The target is a DUF6197 family protein from Rhodococcus.

Target sequence: MSTGMRLDISAVLNEAAEAIEREGWGQGEYRNPRTGCLCALGAIRVATGVDQDQERIRDYFKAVDALVKHVGDVAVWNDETDRTQAEVVAKLREAAKGCEVSL

Starting nanobody, numbered sequentially along the chain: QVQLVESGGGLVQPGGSLRLSCAASGFTLSKYLTIWVRQAPGEGFEWVSSISKDGKTTDGDSAKGRFTTSRDDAKNTLYLQMSNLQPEDTGVYYCATGERFDSRRGFDSWGQGTQVTVSS

Computed backbone of the complex, before any changes:
Amino acid sequence: MSTGMRLDISAVLNEAAEAIEREGWGQGEYRNPRTGCLCALGAIRVATGVDQDQERIRDYFKAVDALVKHVGDVAVWNDETDRTQAEVVAKLREAAKGCEVSL
Amino acid sequence: QVQLVESGGGLVQPGGSLRLSCAASGFTLSKYLTIWVRQAPGEGFEWVSSISKDGKTTDGDSAKGRFTTSRDDAKNTLYLQMSNLQPEDTGVYYCATGERFDSRRGFDSWGQGTQVTVSS
């Protein structure tokens, strides 16, 4: 029932959530160079490997678009004053589930 | 010091063509992944296309078959050739580079944008 593209995007979003759980969550930049903490966009960036393989840019933006459907502008949402890591991880996983169910 | 300036937008009828330019100063474009994005009024940003450091282009779904991205390294300028434009292509078009290609915070790696309006 699944398509390869949608499963790939779901996997990227889950991997981004795991990356944040492993590395820590951040605001204001993709990755804090001192701590390694990742914002939501940085986590998706790491999960796709787009910086090492620029052909992955399509997968990157499709994953970002999936999260946009849940939160709007991801950078603005991630950087809100009261945002928490738990919320960001939950939304990444929620967006991943959304990719699996679409008809 | 780092600056991107988009130009070439305008009003065009459906089916028309435009060529957008993104002139960079203060840094070398070919050292970075560079993208075109657009934003319609009241909408989020939509990725249009990208060009890698080595010149390989990748297109978003809305651009495939209609838009061509290129870079002139001698002029340090990125181009977007747009054809068969439709009303849904209306929006502000931006170029962006490097570590901020999908975020407008700070504007250091984004231009100010150029308006494209497609209407009869």

All structures and binding outcomes here are computer predictions, not measurements.

## Mutant 1: Asp59Glu

After Asp59Glu, the binder showed a predicted loss in affinity relative to the running best, which was the starting design. Asp59, in CDR2, had formed a backbone hydrogen bond with the target's Arg58. Glutamate keeps the charge and adds a methylene, but the mutant could not be placed reliably, so the cost of this conservative change went unexplained.

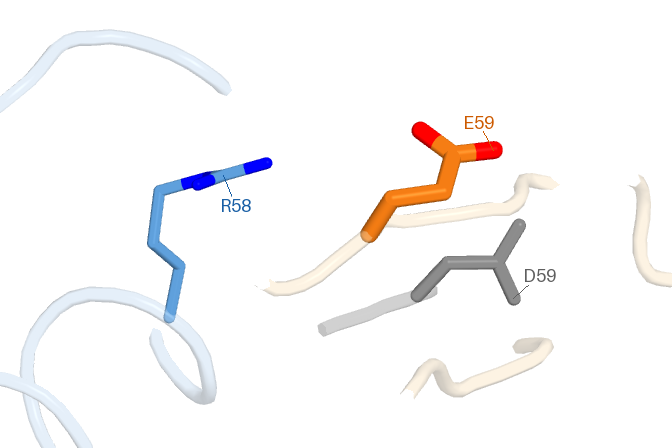
Asp59Glu beside the target's Arg58, with the old side chain gray, the new one orange and target residues blue, as in all close-ups. The close-ups each come from a single predicted structure, whose polar contacts are dashed; the text follows the consensus of the predictions, so the two can differ.

## Mutant 2: Asp59Glu/Ser103Glu

When introduced together, Asp59Glu/Ser103Glu impaired predicted binding. Ser103, in CDR3, had only grazed the target's Tyr30 and Ala75, and the mutant's binding mode was uncertain. Since Asp59Glu was unfavorable by itself, the result showed only that a glutamate at 103 did not rescue it.

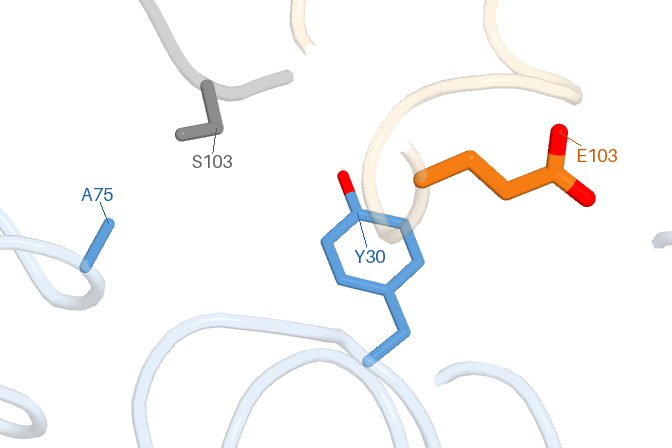
Ser103Glu, overlaid on the earlier design's pose, with the target's Tyr30 and Ala75.

## Mutant 3: Phe101Asn

With Phe101Asn, the binder was predicted to bind far less strongly. The ring of this CDR3 residue had rested against the target's Arg45, Ile57, Tyr60 and Phe61, a largely hydrophobic helical surface. No dependable pose emerged for the mutant, but a small polar amide would probably cover that surface poorly.

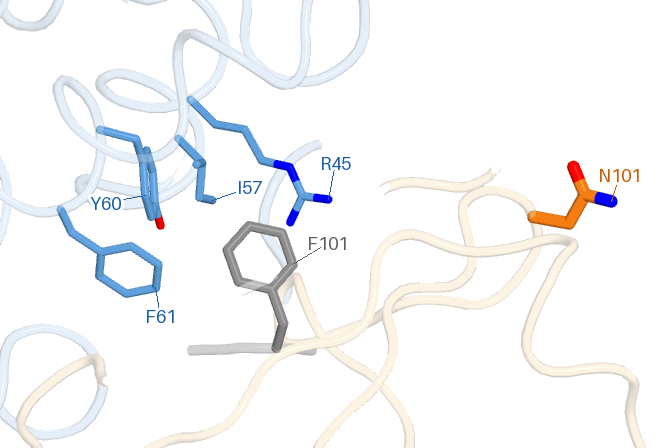
Phe101Asn, overlaid on the earlier design's pose, with the target's Arg45, Ile57, Tyr60 and Phe61.

## Mutant 4: Ser52Leu/Asp102Leu

The Ser52Leu/Asp102Leu mutant underperformed the running best in predicted binding. Ser52, in CDR2, had lain against the target's Gln54. Asp102, in CDR3, had hydrogen-bonded to the target's Tyr30 and Tyr60 while packing against both and against Phe61. Leucine cannot make those side-chain hydrogen bonds and might be crowded at 52, but the pose was unresolved and neither mutation was tested alone.

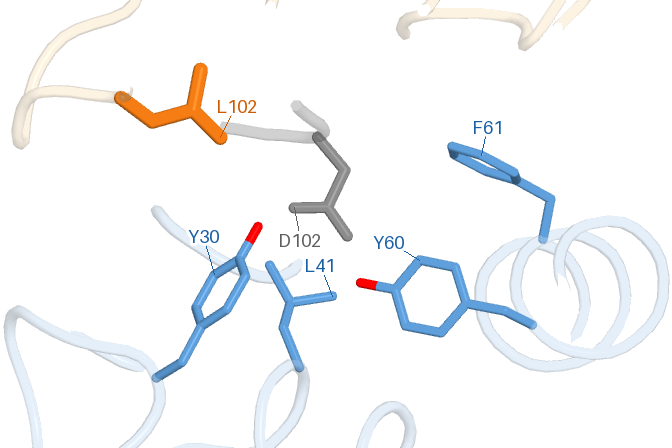
Asp102Leu, overlaid on the earlier design's pose, with the target's Tyr30, Leu41, Tyr60 and Phe61.

## Mutant 5: Leu33Thr

Taken alone, Leu33Thr was expected to leave the binder far less tightly bound than the running best. Leu33, in CDR1, had packed against the target's Gln54 and Ile57. The new contacts could not be established, though threonine, being shorter and more polar, plausibly failed to cover the target's isoleucine.

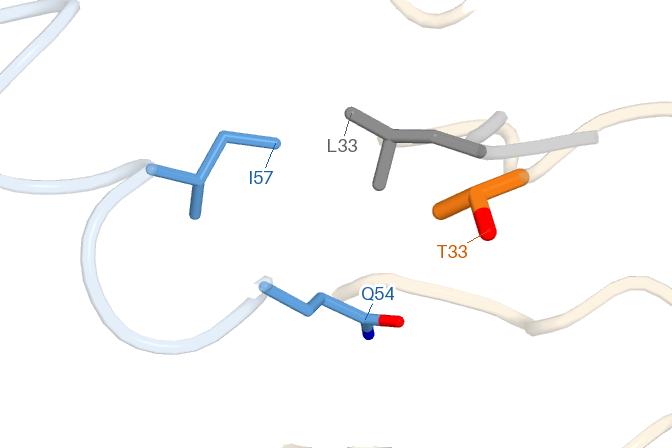
Leu33Thr with the target's Gln54 and Ile57.

## Mutant 6: Arg105Lys

After Arg105Lys, computed affinity fell relative to the running best. Arg105, in CDR3, had formed a salt bridge with the target's Asp79. Lysine retains the charge but lacks the broad guanidinium group that pairs well with a carboxylate. That may have mattered, although the modelled complex was too uncertain to confirm it.

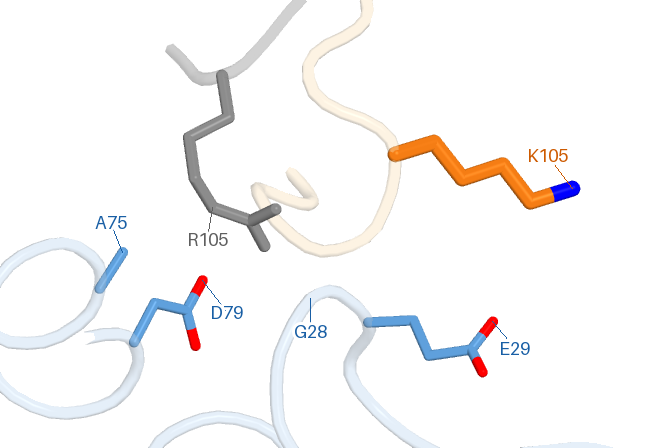
Arg105Lys, overlaid on the earlier design's pose, with the target's Gly28, Glu29, Ala75 and Asp79.

## Mutant 7: Ser50Arg/Asp102Gly

Introducing Ser50Arg/Asp102Gly severely impaired predicted binding, and the mutant had no well-defined pose. Ser50, in CDR2, had sat at the edge of the target's Ile57, so arginine would bring bulk and charge to a hydrophobic spot. Glycine at 102 removed the side chain that had bonded to the target's Tyr30 and Tyr60. Either change could have contributed.

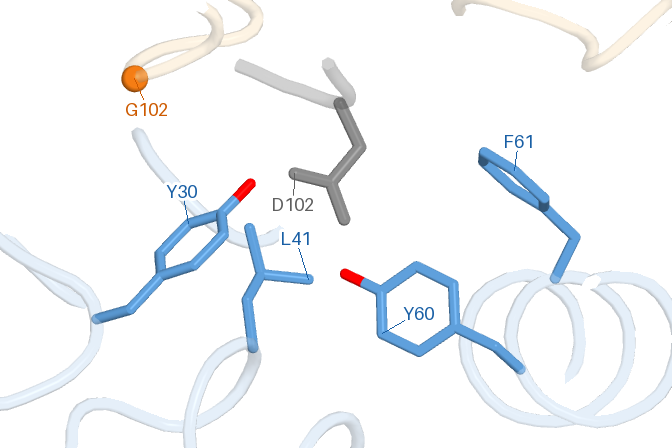
Asp102Gly, overlaid on the earlier design's pose, with the target's Tyr30, Leu41, Tyr60 and Phe61.

## Mutant 8: Leu33Ile/Asp102Phe

Carrying Leu33Ile/Asp102Phe, the binder was expected to bind less strongly. Isoleucine stays hydrophobic but branches closer to the backbone, which could alter the fit against the target's Gln54 and Ile57. Phenylalanine at 102 offered a ring to aromatic neighbors at the price of aspartate's hydrogen bonds. The mutant's placement was unclear, and the two effects could not be separated.

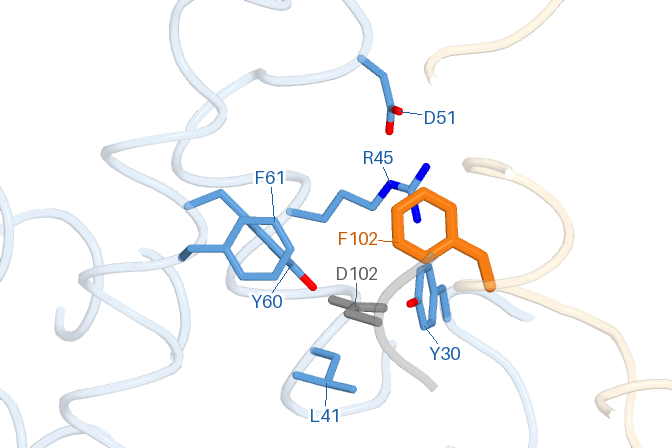
Asp102Phe, overlaid on the earlier design's pose, with the target's Tyr30, Leu41, Arg45, Asp51, Tyr60 and Phe61.

## Mutant 9: Leu33Gln/Ser103Arg

The Leu33Gln/Ser103Arg mutant fell far short of the running best in predicted binding. Glutamine put a polar group where leucine had met the target's Ile57, and arginine replaced a small serine near the target's Tyr30 and Ala75. No trustworthy pose was obtained. The result was consistent with Leu33Thr in suggesting that position 33 needed a nonpolar side chain, though the arginine may have shared responsibility.

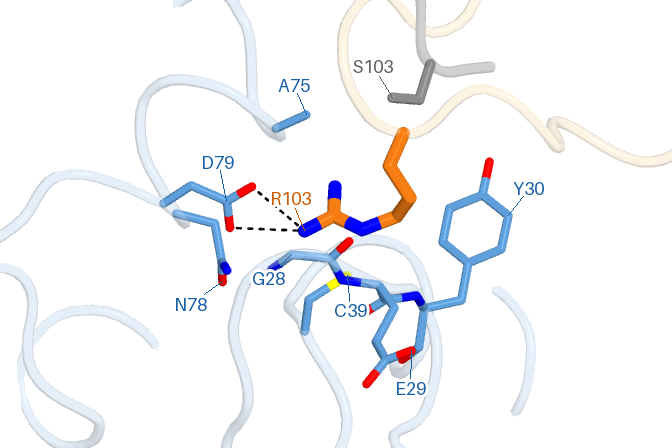
Ser103Arg with the target's Gly28, Glu29, Tyr30, Cys39, Ala75, Asn78 and Asp79.

## Mutant 10: Asp102Pro

On its own, Asp102Pro was predicted to bind less tightly than the running best. Proline kept no consistent contact with the target, giving up aspartate's hydrogen bonds and aromatic packing. The binder's Leu33 also lost contact with the target's Gln54. The missing polar group was a likely cause, although proline's backbone constraint could also have reshaped CDR3.

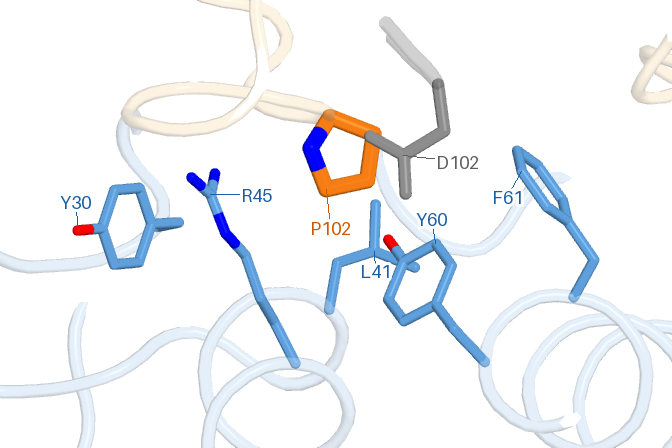
Asp102Pro with the target's Tyr30, Leu41, Arg45, Tyr60 and Phe61.

## Mutant 11: Asp102Pro/Arg105Trp

After Asp102Pro/Arg105Trp, the binder showed a loss in modelled affinity, and its position on the target was uncertain. Tryptophan could not reproduce the salt bridge to the target's Asp79, and it did not make up for the proline. The starting design remained the running best.

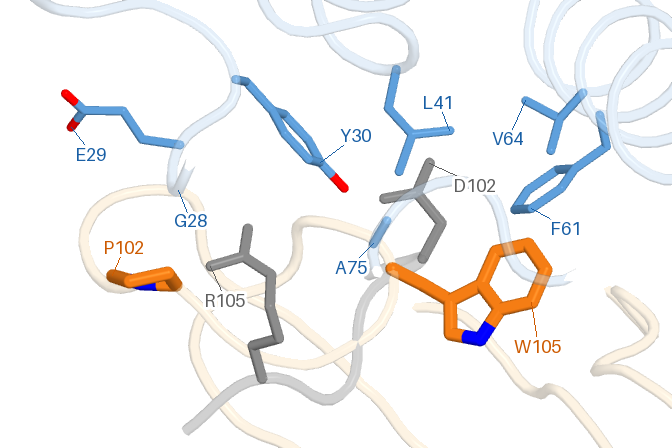
Asp102Pro/Arg105Trp, overlaid on the earlier design's pose, with the target's Gly28, Glu29, Tyr30, Leu41, Phe61, Val64 and Ala75.

## Mutant 12: Gly98Leu

When introduced into the binder, Gly98Leu improved predicted binding. Gly98, in CDR3, had offered only a backbone hydrogen bond to the target's Arg45. Leucine instead packed against the target's Arg45, Val50, Ile57 and Tyr60, apparently filling hydrophobic space that glycine had left empty.

Nearby contacts shifted. The binder's Phe101 lost contact with the target's Ile57, and Asp102 gave up its hydrogen bond to Tyr30 and its packing against Tyr60. Asp102 still hydrogen-bonded to Tyr60, and now met the target's Leu41 and formed a salt bridge with Arg45. This mutant became the running best.

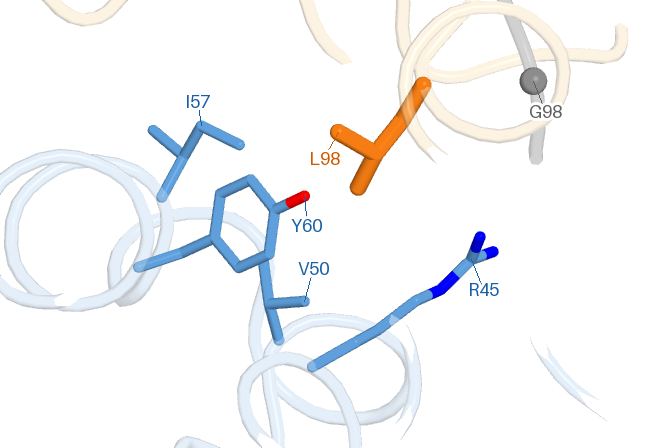
Gly98Leu, with the old binder overlaid on the new pose, beside the target's Arg45, Val50, Ile57 and Tyr60.

## Mutant 13: Ile35Leu/Asp102Glu

With Ile35Leu/Asp102Glu added, the binder was predicted to bind more strongly. In CDR1, Ile35 had touched the target's Phe61, whereas leucine reached Ile57 as well. Glu102 kept aspartate's contacts with the target's Leu41, Arg45 and Tyr60, and added packing against Tyr30 and Tyr60. Unlike the earlier replacements at 102, it preserved the carboxylate, and its extra length seemed to suit the site.

Elsewhere, the binder's Ser103 gained a hydrogen bond to the backbone of the target's Gly28, while Arg105 lost its salt bridge to Asp79, so that pairing was evidently dispensable here. Neither mutation could be credited alone, and both joined Gly98Leu in the running best.

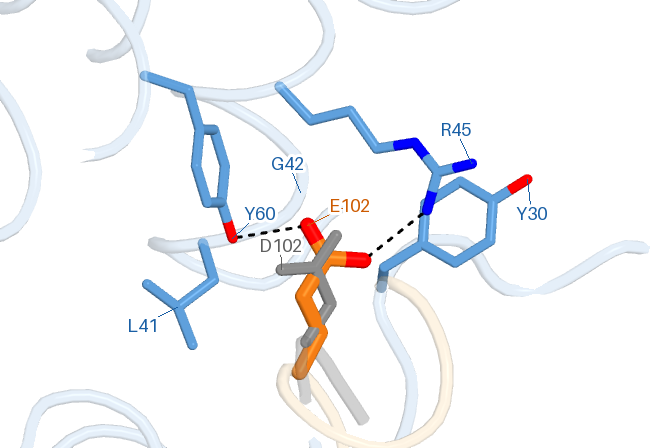
Asp102Glu with the target's Tyr30, Leu41, Gly42, Arg45 and Tyr60.

## Mutant 14: Leu35Ser/Leu98Asp

The Leu35Ser/Leu98Asp mutant greatly underperformed the running best in computed binding. Between them, the leucines had covered the target's Arg45, Ile57, Tyr60 and Phe61. Their replacements were smaller and polar, and the mutant settled into no clear pose. Lost hydrophobic packing was the likely reason, and any attraction between Asp98 and the target's Arg45 did not compensate.

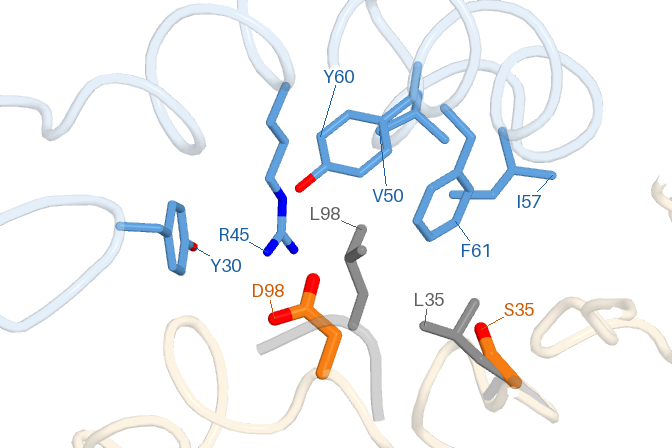
Leu35Ser/Leu98Asp, overlaid on the earlier design's pose, with the target's Tyr30, Arg45, Val50, Ile57, Tyr60 and Phe61.

## Mutant 15: Ser50Gly/Lys53Arg

Taken together, Ser50Gly/Lys53Arg were expected to make the binder bind far less tightly. In the running best, Ser50 packed against the target's Ile57, and glycine did not sustain that contact. Arg53, in CDR2, kept lysine's backbone hydrogen bond to the target's Gln54 and added packing against it, while the binder's Ser103 lost its bond to Gly28. These modest changes did not fully explain so large a drop, nor show which mutation caused it.

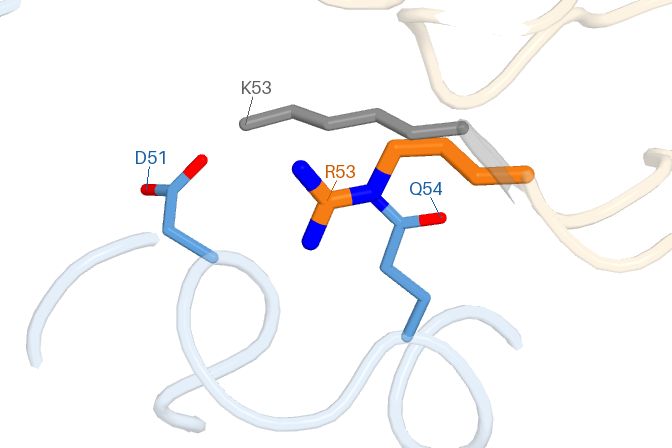
Lys53Arg with the target's Asp51 and Gln54.

## Mutant 16: Thr58Ala

After Thr58Ala, the binder showed a predicted loss in affinity relative to the running best. Thr58, in CDR2, had packed against the target's Ile57, which alanine only brushed. Threonine's branched side chain probably helped enclose that isoleucine, and the mutation was not kept.

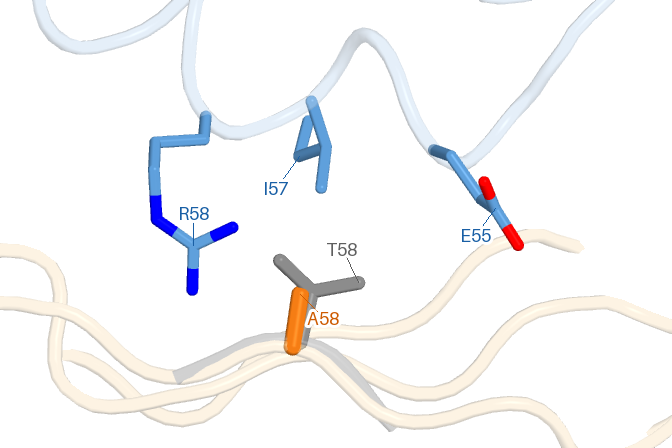
Thr58Ala with the target's Glu55, Ile57 and Arg58.

## The final design

The best design overall was mutant 13, carrying Ile35Leu/Gly98Leu/Asp102Glu. It was predicted to bind far better than the starting nanobody, with moderate confidence in the modelled interface.

Final sequence: QVQLVESGGGLVQPGGSLRLSCAASGFTLSKYLTLWVRQAPGEGFEWVSSISKDGKTTDGDSAKGRFTTSRDDAKNTLYLQMSNLQPEDTGVYYCATLERFESRRGFDSWGQGTQVTVSS

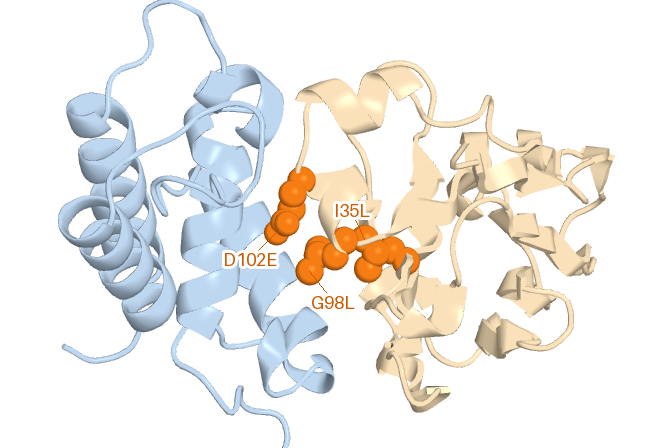
The final complex, with the target pale blue, the binder pale orange and side chains that differ from the start as orange spheres.

## What the target wants

The predictions favored hydrophobic coverage of the target's helical patch at Ile57, Tyr60 and Phe61. The binder's Leu33, Leu35, Leu98 and Phe101 supplied it, along with the framework residue Trp47, which was never varied. Single mutations supported leucine over threonine at 33, leucine over glycine at 98 and phenylalanine over asparagine at 101. The binder's Ser50 and Thr58 completed the packing around Ile57.

Beside that patch, the predictions favored a carboxylate at binder position 102, able to pair with the target's Arg45 and hydrogen-bond to Tyr60. The final design used glutamate there, and its Glu99 also formed a salt bridge with Arg45. At the margins, the binder's Lys53 and Asp59 made backbone hydrogen bonds with the target's Gln54 and Arg58, and Ser103 bonded to the backbone of Gly28.

The changes to avoid, according to the predictions, were polar replacements at binder positions 33, 35, 98 and 101, removal of the acid at 102, and trimming of the side chains at 50 and 58, although several of these were tested only in pairs. Preserving charge was no guarantee either, since Asp59Glu and Arg105Lys each weakened predicted binding in the starting design.